The nanobody covers a patch of beta strands and adjoining loops on a TRAM domain-containing protein from Verrucomicrobiota, a surface that mixes charged, polar and hydrophobic side chains. The structures and binding effects described here all come from prediction, and none has been measured.

Target sequence: MQRPKVDDQLTLLTDTGKAEALCAEVLDDPAVEDGIILKVLARGSFERGQQCWIEDEDGSKIGATVKGVEPKQTIDTEVTLSAVLPSE

Starting nanobody (VHH): QVQLVESGGGLVQAGGSLRLSCAASGSTSDIYVMGWYRQAPGKQREVVATSLSGLPPSYADSVKGRFTISRDNDKNTVDLQMNNLKPEDTADYYCRALKDVGPGSSADYWGQGTQVTVSS

This is the structural model for those sequences.
Amino acid sequence: MQRPKVDDQLTLLTDTGKAEALCAEVLDDPAVEDGIILKVLARGSFERGQQCWIEDEDGSKIGATVKGVEPKQTIDTEVTLSAVLPSE
Amino acid sequence: QVQLVESGGGLVQAGGSLRLSCAASGSTSDIYVMGWYRQAPGKQREVVATSLSGLPPSYADSVKGRFTISRDNDKNTVDLQMNNLKPEDTADYYCRALKDVGPGSSADYWGQGTQVTVSS
Repeated sequence: MQRPKVDDQLTLLTDTGKAEALCAEVLDDPAVEDGIILKVLARGSFERGQQCWIEDEDGSKIGATVKGVEPKQTIDTEVTLSAVLPSE
Repeated sequence: QVQLVESGGGLVQAGGSLRLSCAASGSTSDIYVMGWYRQAPGKQREVVATSLSGLPPSYADSVKGRFTISRDNDKNTVDLQMNNLKPEDTADYYCRALKDVGPGSSADYWGQGTQVTVSS
């Protein structure tokens, strides 16, 4: 999977189901080689420590861990994810 | 259509062990999550352990180090090995599966449950 960009449409595959997610922010994770931190807006229930797949529009997936969950005024939740991009 | 059948429940003394098994049948391709949930009398149903294909398993804090989920993709089964059982593990245990049915969509299936009773 290529590095996500702001405004990319992503899908989170979690143990509770699929959630559509809009990429709001992408940062490098300074603690992890090839690591990234994503903030996405998604609907659904999420918990810190939850593992998921992030799937792009091409169907490529990377593994991720939920690091933060911030409910918004609307039905959207801001979810902070950590992931490691593959070497390709 | 997916059918889930649990087995392995029963009565066991505290400190004992049980192994639960769940077999999936029917249209089982594209099942990407299998897991175990439980519901004790007077309590809400809670997650025990889940297996999302290709990722490490996830466990509730109350069972970490005691329970182990394992999955056999050839047999479409998911097992829960429960060790060092405690009376508070007494519950109905349910198998769950999620099937990928397209973009943004999954189908949810539940078994009928198997009772585990842990006595002291």

Residues are numbered sequentially along each chain, without an antibody numbering scheme.

## Step 1: Y32H

Y32H in CDR1 ranks lower than the starting design, which remains the current lead. The binder's Tyr32 rests against the target's Leu13, whereas the histidine variant yields no reliable model of the complex. A smaller, more polar ring may be a poorer partner for leucine.

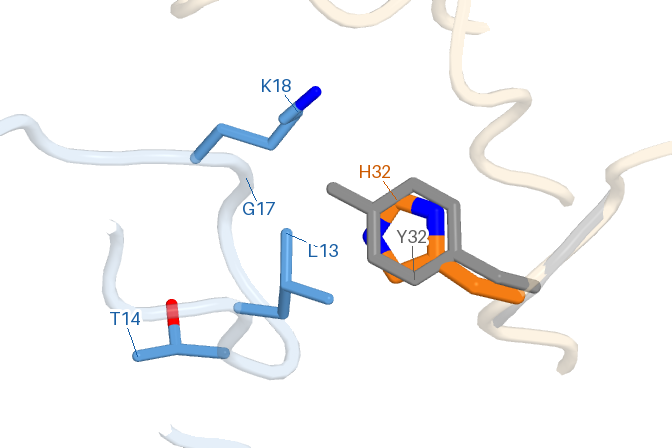
Y32H near the target's Leu13 and Thr14, with the old side chain gray, the new one orange and target residues blue. These views use one predicted model apiece and draw its polar contacts as dashes; the description keeps to bonds found in a majority of the models.

## Step 2: G104L

G104L in CDR3 ranks higher and becomes the current lead. Glycine only grazes the target's Lys18 and Glu20, while leucine lies against Thr11 and Glu20. Even polar residues have carbon surfaces, and covering them probably explains the gain.

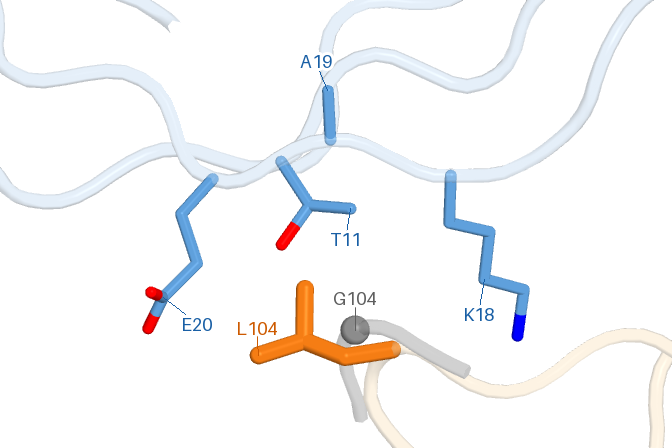
G104L beside the target's Thr11, Lys18 and Glu20.

## Step 3: G102L

With G102L, also in CDR3, the design is expected to be a weaker binder, so glycine stays. The backbone of Gly102 hydrogen-bonds to the target's Lys18. Leucine loses that bond and makes little contact, perhaps because the loop needs glycine's flexibility to get close.

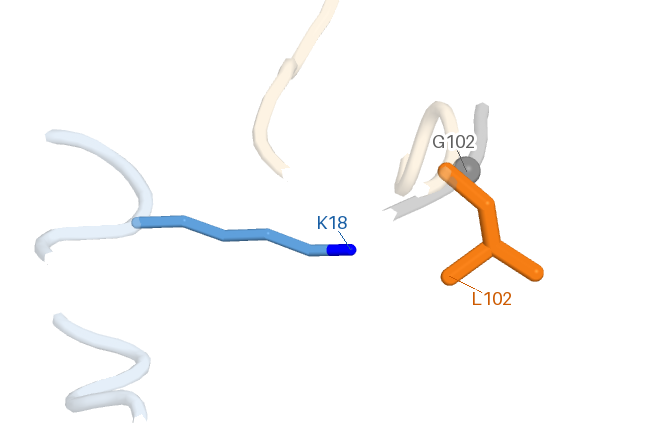
G102L beside the target's Lys18.

## Step 4: L55H

L55H in CDR2 ranks lower and is dropped. Leu55 sits against the target's Gln51, Cys52 and Trp53. Histidine keeps those contacts, reaches Gly63, and adds hydrogen bonds to Gln51 and the Cys52 backbone. Those additions may not repay the cost of stripping water from a polar ring.

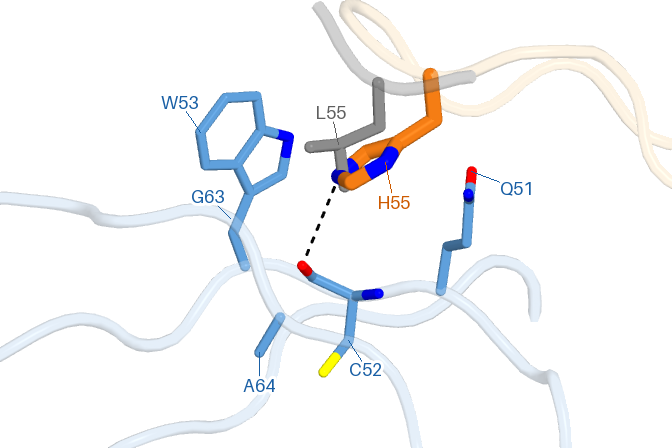
L55H among the target's Gln51, Cys52, Trp53 and Gly63.

## Step 5: L55I

L55I ranks far lower, and Leu55 is kept. No dependable binding arrangement emerges, so there are no new contacts to compare. Isoleucine is just as hydrophobic but branches next to the backbone, which suggests that leucine's shape matters against the target's Gln51, Cys52 and Trp53.

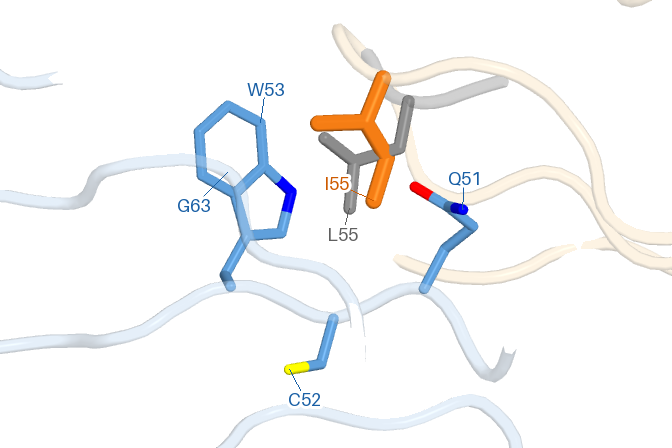
L55I with the target's Gln51, Cys52 and Trp53.

## Step 6: S105Y

S105Y in CDR3 leaves the ranking essentially unchanged and is not adopted. Serine and tyrosine both merely brush the target's Lys18, so the large ring finds little to cover.

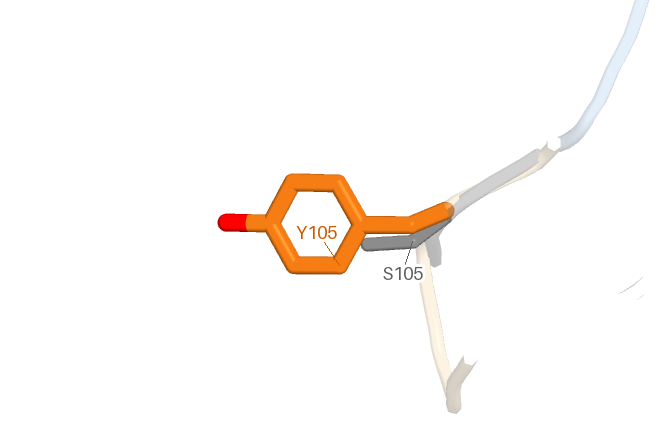
S105Y, with no target residue close enough to be drawn.

## Step 7: L52I

L52I in CDR2 is expected to give a stronger binder and is carried forward. Leucine contacts the target's Thr14, Cys52 and Trp53, while isoleucine keeps Thr14 and trades the other two for Asp15. The binder's Arg96 also gains a hydrogen bond to the Asp15 backbone. The different branching may seat the nanobody better against this target loop.

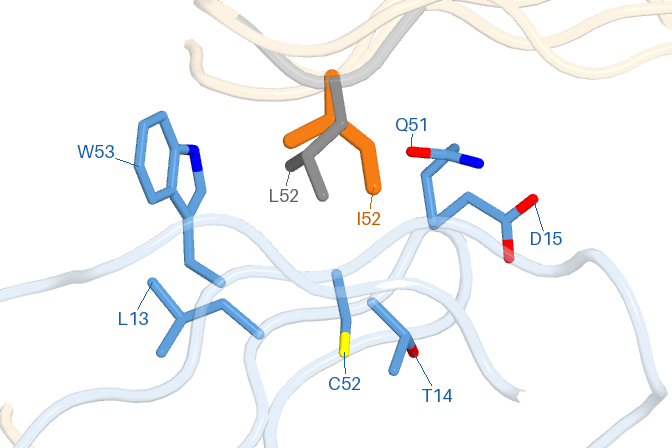
L52I near the target's Thr14, Asp15, Cys52 and Trp53.

## Step 8: S58R+S106T

Together, S58R+S106T rank higher, and both enter the current lead. In CDR2, Ser58 hardly reaches the target's Gln51, but arginine forms salt bridges with Asp15 and Glu47 and leans on Gln50. In CDR3, Thr106 settles against the target's Lys18, which serine only skims.

Elsewhere, the binder's Tyr32 gains a hydrogen bond to the Thr14 backbone and Ile52 picks up Gln51, while Arg96 loses its bond to Asp15. A positive charge between two acids is chemically attractive, but this step cannot divide the credit between the changes.

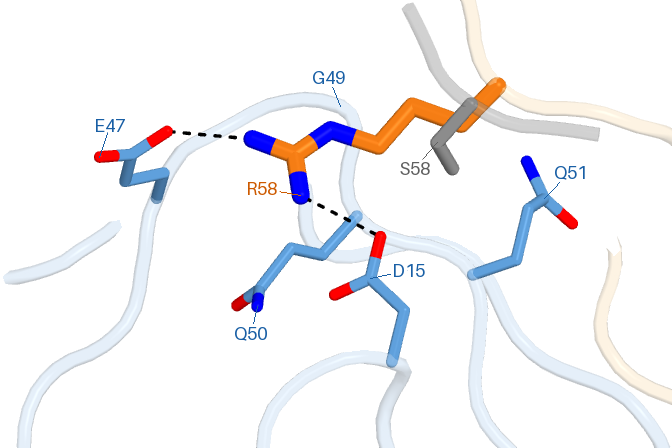
S58R near the target's Asp15, Glu47 and Gln50.

## Step 9: Y32I

Y32I ranks about level with the current lead, so tyrosine stays for now. Isoleucine keeps the contact with the target's Leu13 but gives up the hydrogen bond to the Thr14 backbone. Taken with the histidine result, this suggests that hydrophobic contact matters more here than that bond.

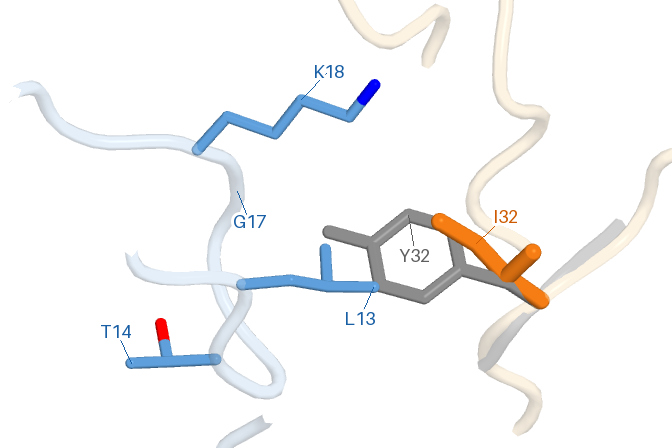
Y32I beside the target's Leu13 and Thr14.

## Step 10: I52M

I52M is expected to be a much weaker binder, and Ile52 is retained. Methionine still touches the target's Thr14 but swaps Asp15 and Gln51 for Leu13 and Trp53. Like leucine, it reaches Trp53 and misses Asp15, so the site seems to prefer isoleucine's compact shape.

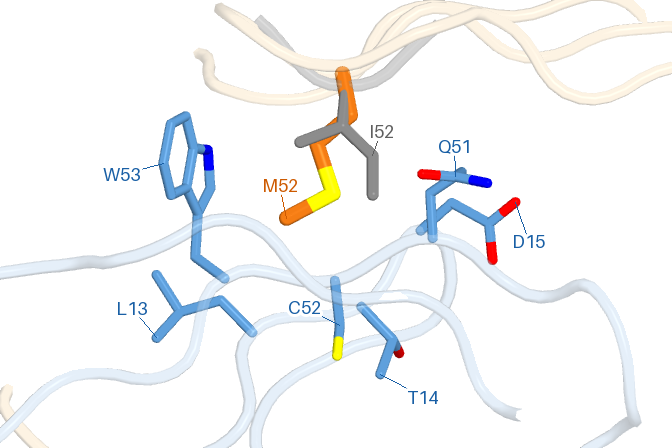
I52M among the target's Leu13, Thr14, Asp15, Gln51 and Trp53.

## Step 11: Y32I+R96H

The pair Y32I+R96H ranks higher and becomes the current lead. Ile32 again keeps the target's Leu13 and loses the bond to Thr14. In CDR3, Arg96 only grazes the target's Asp15 and Thr16, and histidine only grazes Asp15. Since Y32I alone is neutral on the same design, the gain points to R96H, alone or in concert with Ile32. The contacts do not explain it.

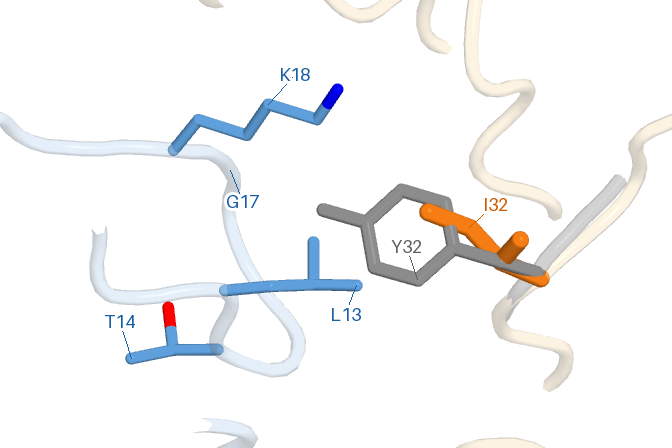
Y32I near the target's Leu13 and Thr14.

## Step 12: R58N+D100R

R58N+D100R ranks far lower, with no trustworthy model of the complex, and neither change is kept. In the current lead, Arg58 pairs with the target's Asp15 and Glu47, and CDR3's Asp100 pairs with Lys18. Asparagine removes one charge, and arginine at 100 would face a like-charged lysine. Either could be responsible.

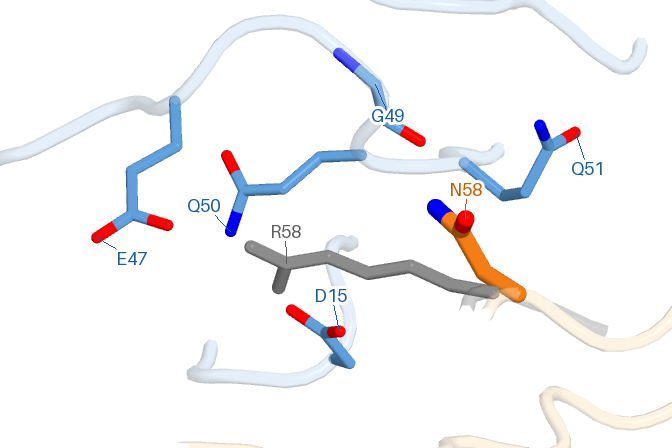
R58N laid onto the earlier design's pose, near the target's Asp15, Glu47 and Gln50.

## Step 13: R58K

A weaker binder is expected from R58K, so arginine stays. Lysine retains the salt bridge to the target's Glu47 and lies along Gly49 and Gln50, but loses Asp15. Charge alone appears insufficient: arginine's broad guanidinium group can span both acids, while lysine's amine engages just one.

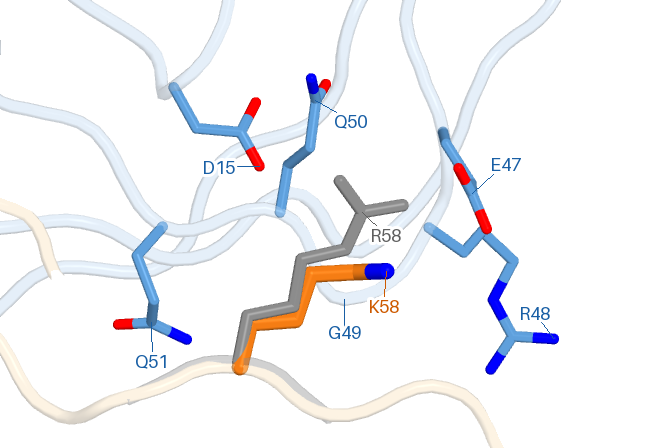
R58K near the target's Asp15, Glu47, Gly49 and Gln50.

## Step 14: R58D

R58D ranks much lower and is discarded. Both salt bridges disappear, leaving only glancing contact with the target's Gly49, Gln50 and Gln51, and the binder's Ile52 loses Gln51 too. Repulsion from the nearby acids is a likely contributor. The single changes at 58 thus favor arginine, then lysine, then aspartate.

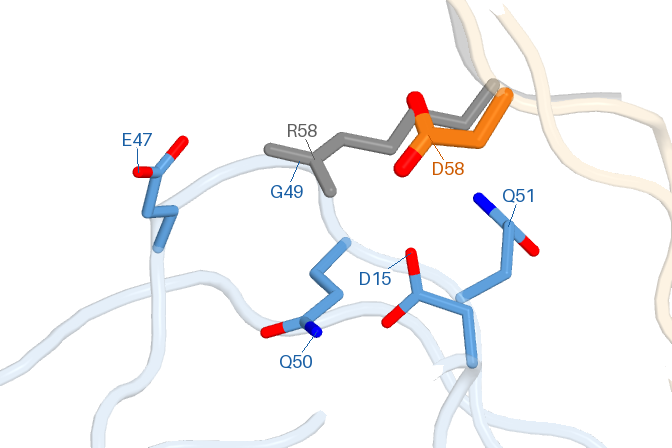
R58D near the target's Asp15, Glu47, Gln50 and Gln51.

## Step 15: P56I

For P56I in CDR2, the expected result is a far weaker binder, and proline remains. By this stage Pro56 scarcely meets the target's Gln51, and isoleucine does no more, so contacts offer no explanation. Proline's rigid backbone may hold the loop in shape for its neighbors.

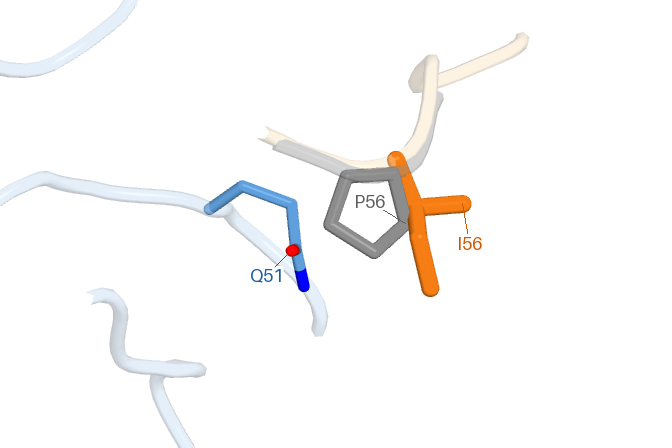
P56I beside the target's Gln51.

## Step 16: S53K+L104G

S53K+L104G ranks far lower, leaving the current lead in place. In CDR2, lysine preserves the backbone hydrogen bond that Ser53 makes to the target's Trp53. Glycine at 104 gives up leucine's contact with Glu20 and only brushes Lys18. That reverses the helpful change from step 2 and plausibly contributes, though Lys53 may carry its own cost.

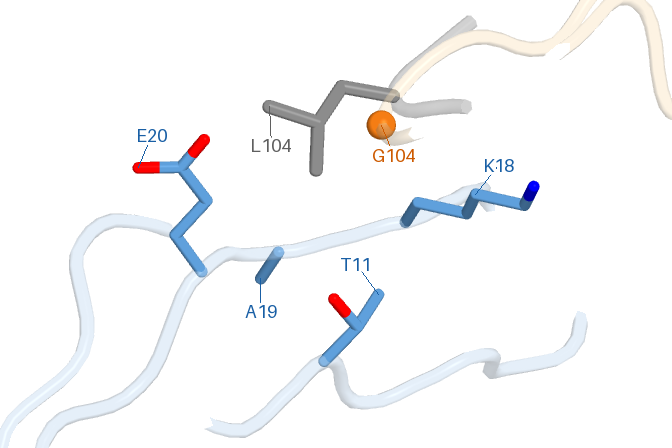
L104G near the target's Thr11, Lys18 and Glu20.

## The final design

The best design overall comes from step 11 and carries Y32I+L52I+S58R+R96H+G104L+S106T. It ranks far higher than the start, and its interface is predicted with confidence.

Final sequence: QVQLVESGGGLVQAGGSLRLSCAASGSTSDIIVMGWYRQAPGKQREVVATSISGLPPRYADSVKGRFTISRDNDKNTVDLQMNNLKPEDTADYYCHALKDVGPLSTADYWGQGTQVTVSS

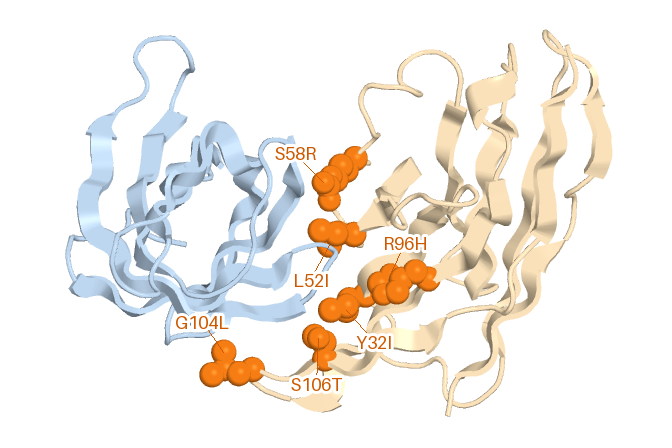
The whole final complex, with the target pale blue, the binder pale orange and side chains that differ from the start as orange spheres.

## What this target wants

The predictions favor a binder that surrounds the target's Asp15. Arg58 bridges it and Glu47, while the binder's Val33, Thr50 and Ile52 lie against it, with Thr50 adding a hydrogen bond. Shape counts in CDR2: isoleucine is preferred at 52, leucine at 55 and proline at 56, and the backbone at 53 bonds to the target's Trp53. In CDR1, a hydrophobic side chain at 32 suits the target's Leu13.

In CDR3, the favored design meets the target's Lys18 with an acid at 100, a glycine backbone at 102 and threonine at 106, although the side chains at 100 and 106 are never changed alone. Leu98 covers the target's Thr16 and Leu104 covers Glu20. His96 is favored alongside Ile32, for reasons that remain unclear.

The predictions argue against histidine at 32 or 55, methionine at 52, isoleucine at 55 or 56, leucine at 102, and lysine or especially aspartate at 58. Tyrosine at 105 adds nothing evident, and extra hydrogen bonds at 55 do not make up for losing leucine.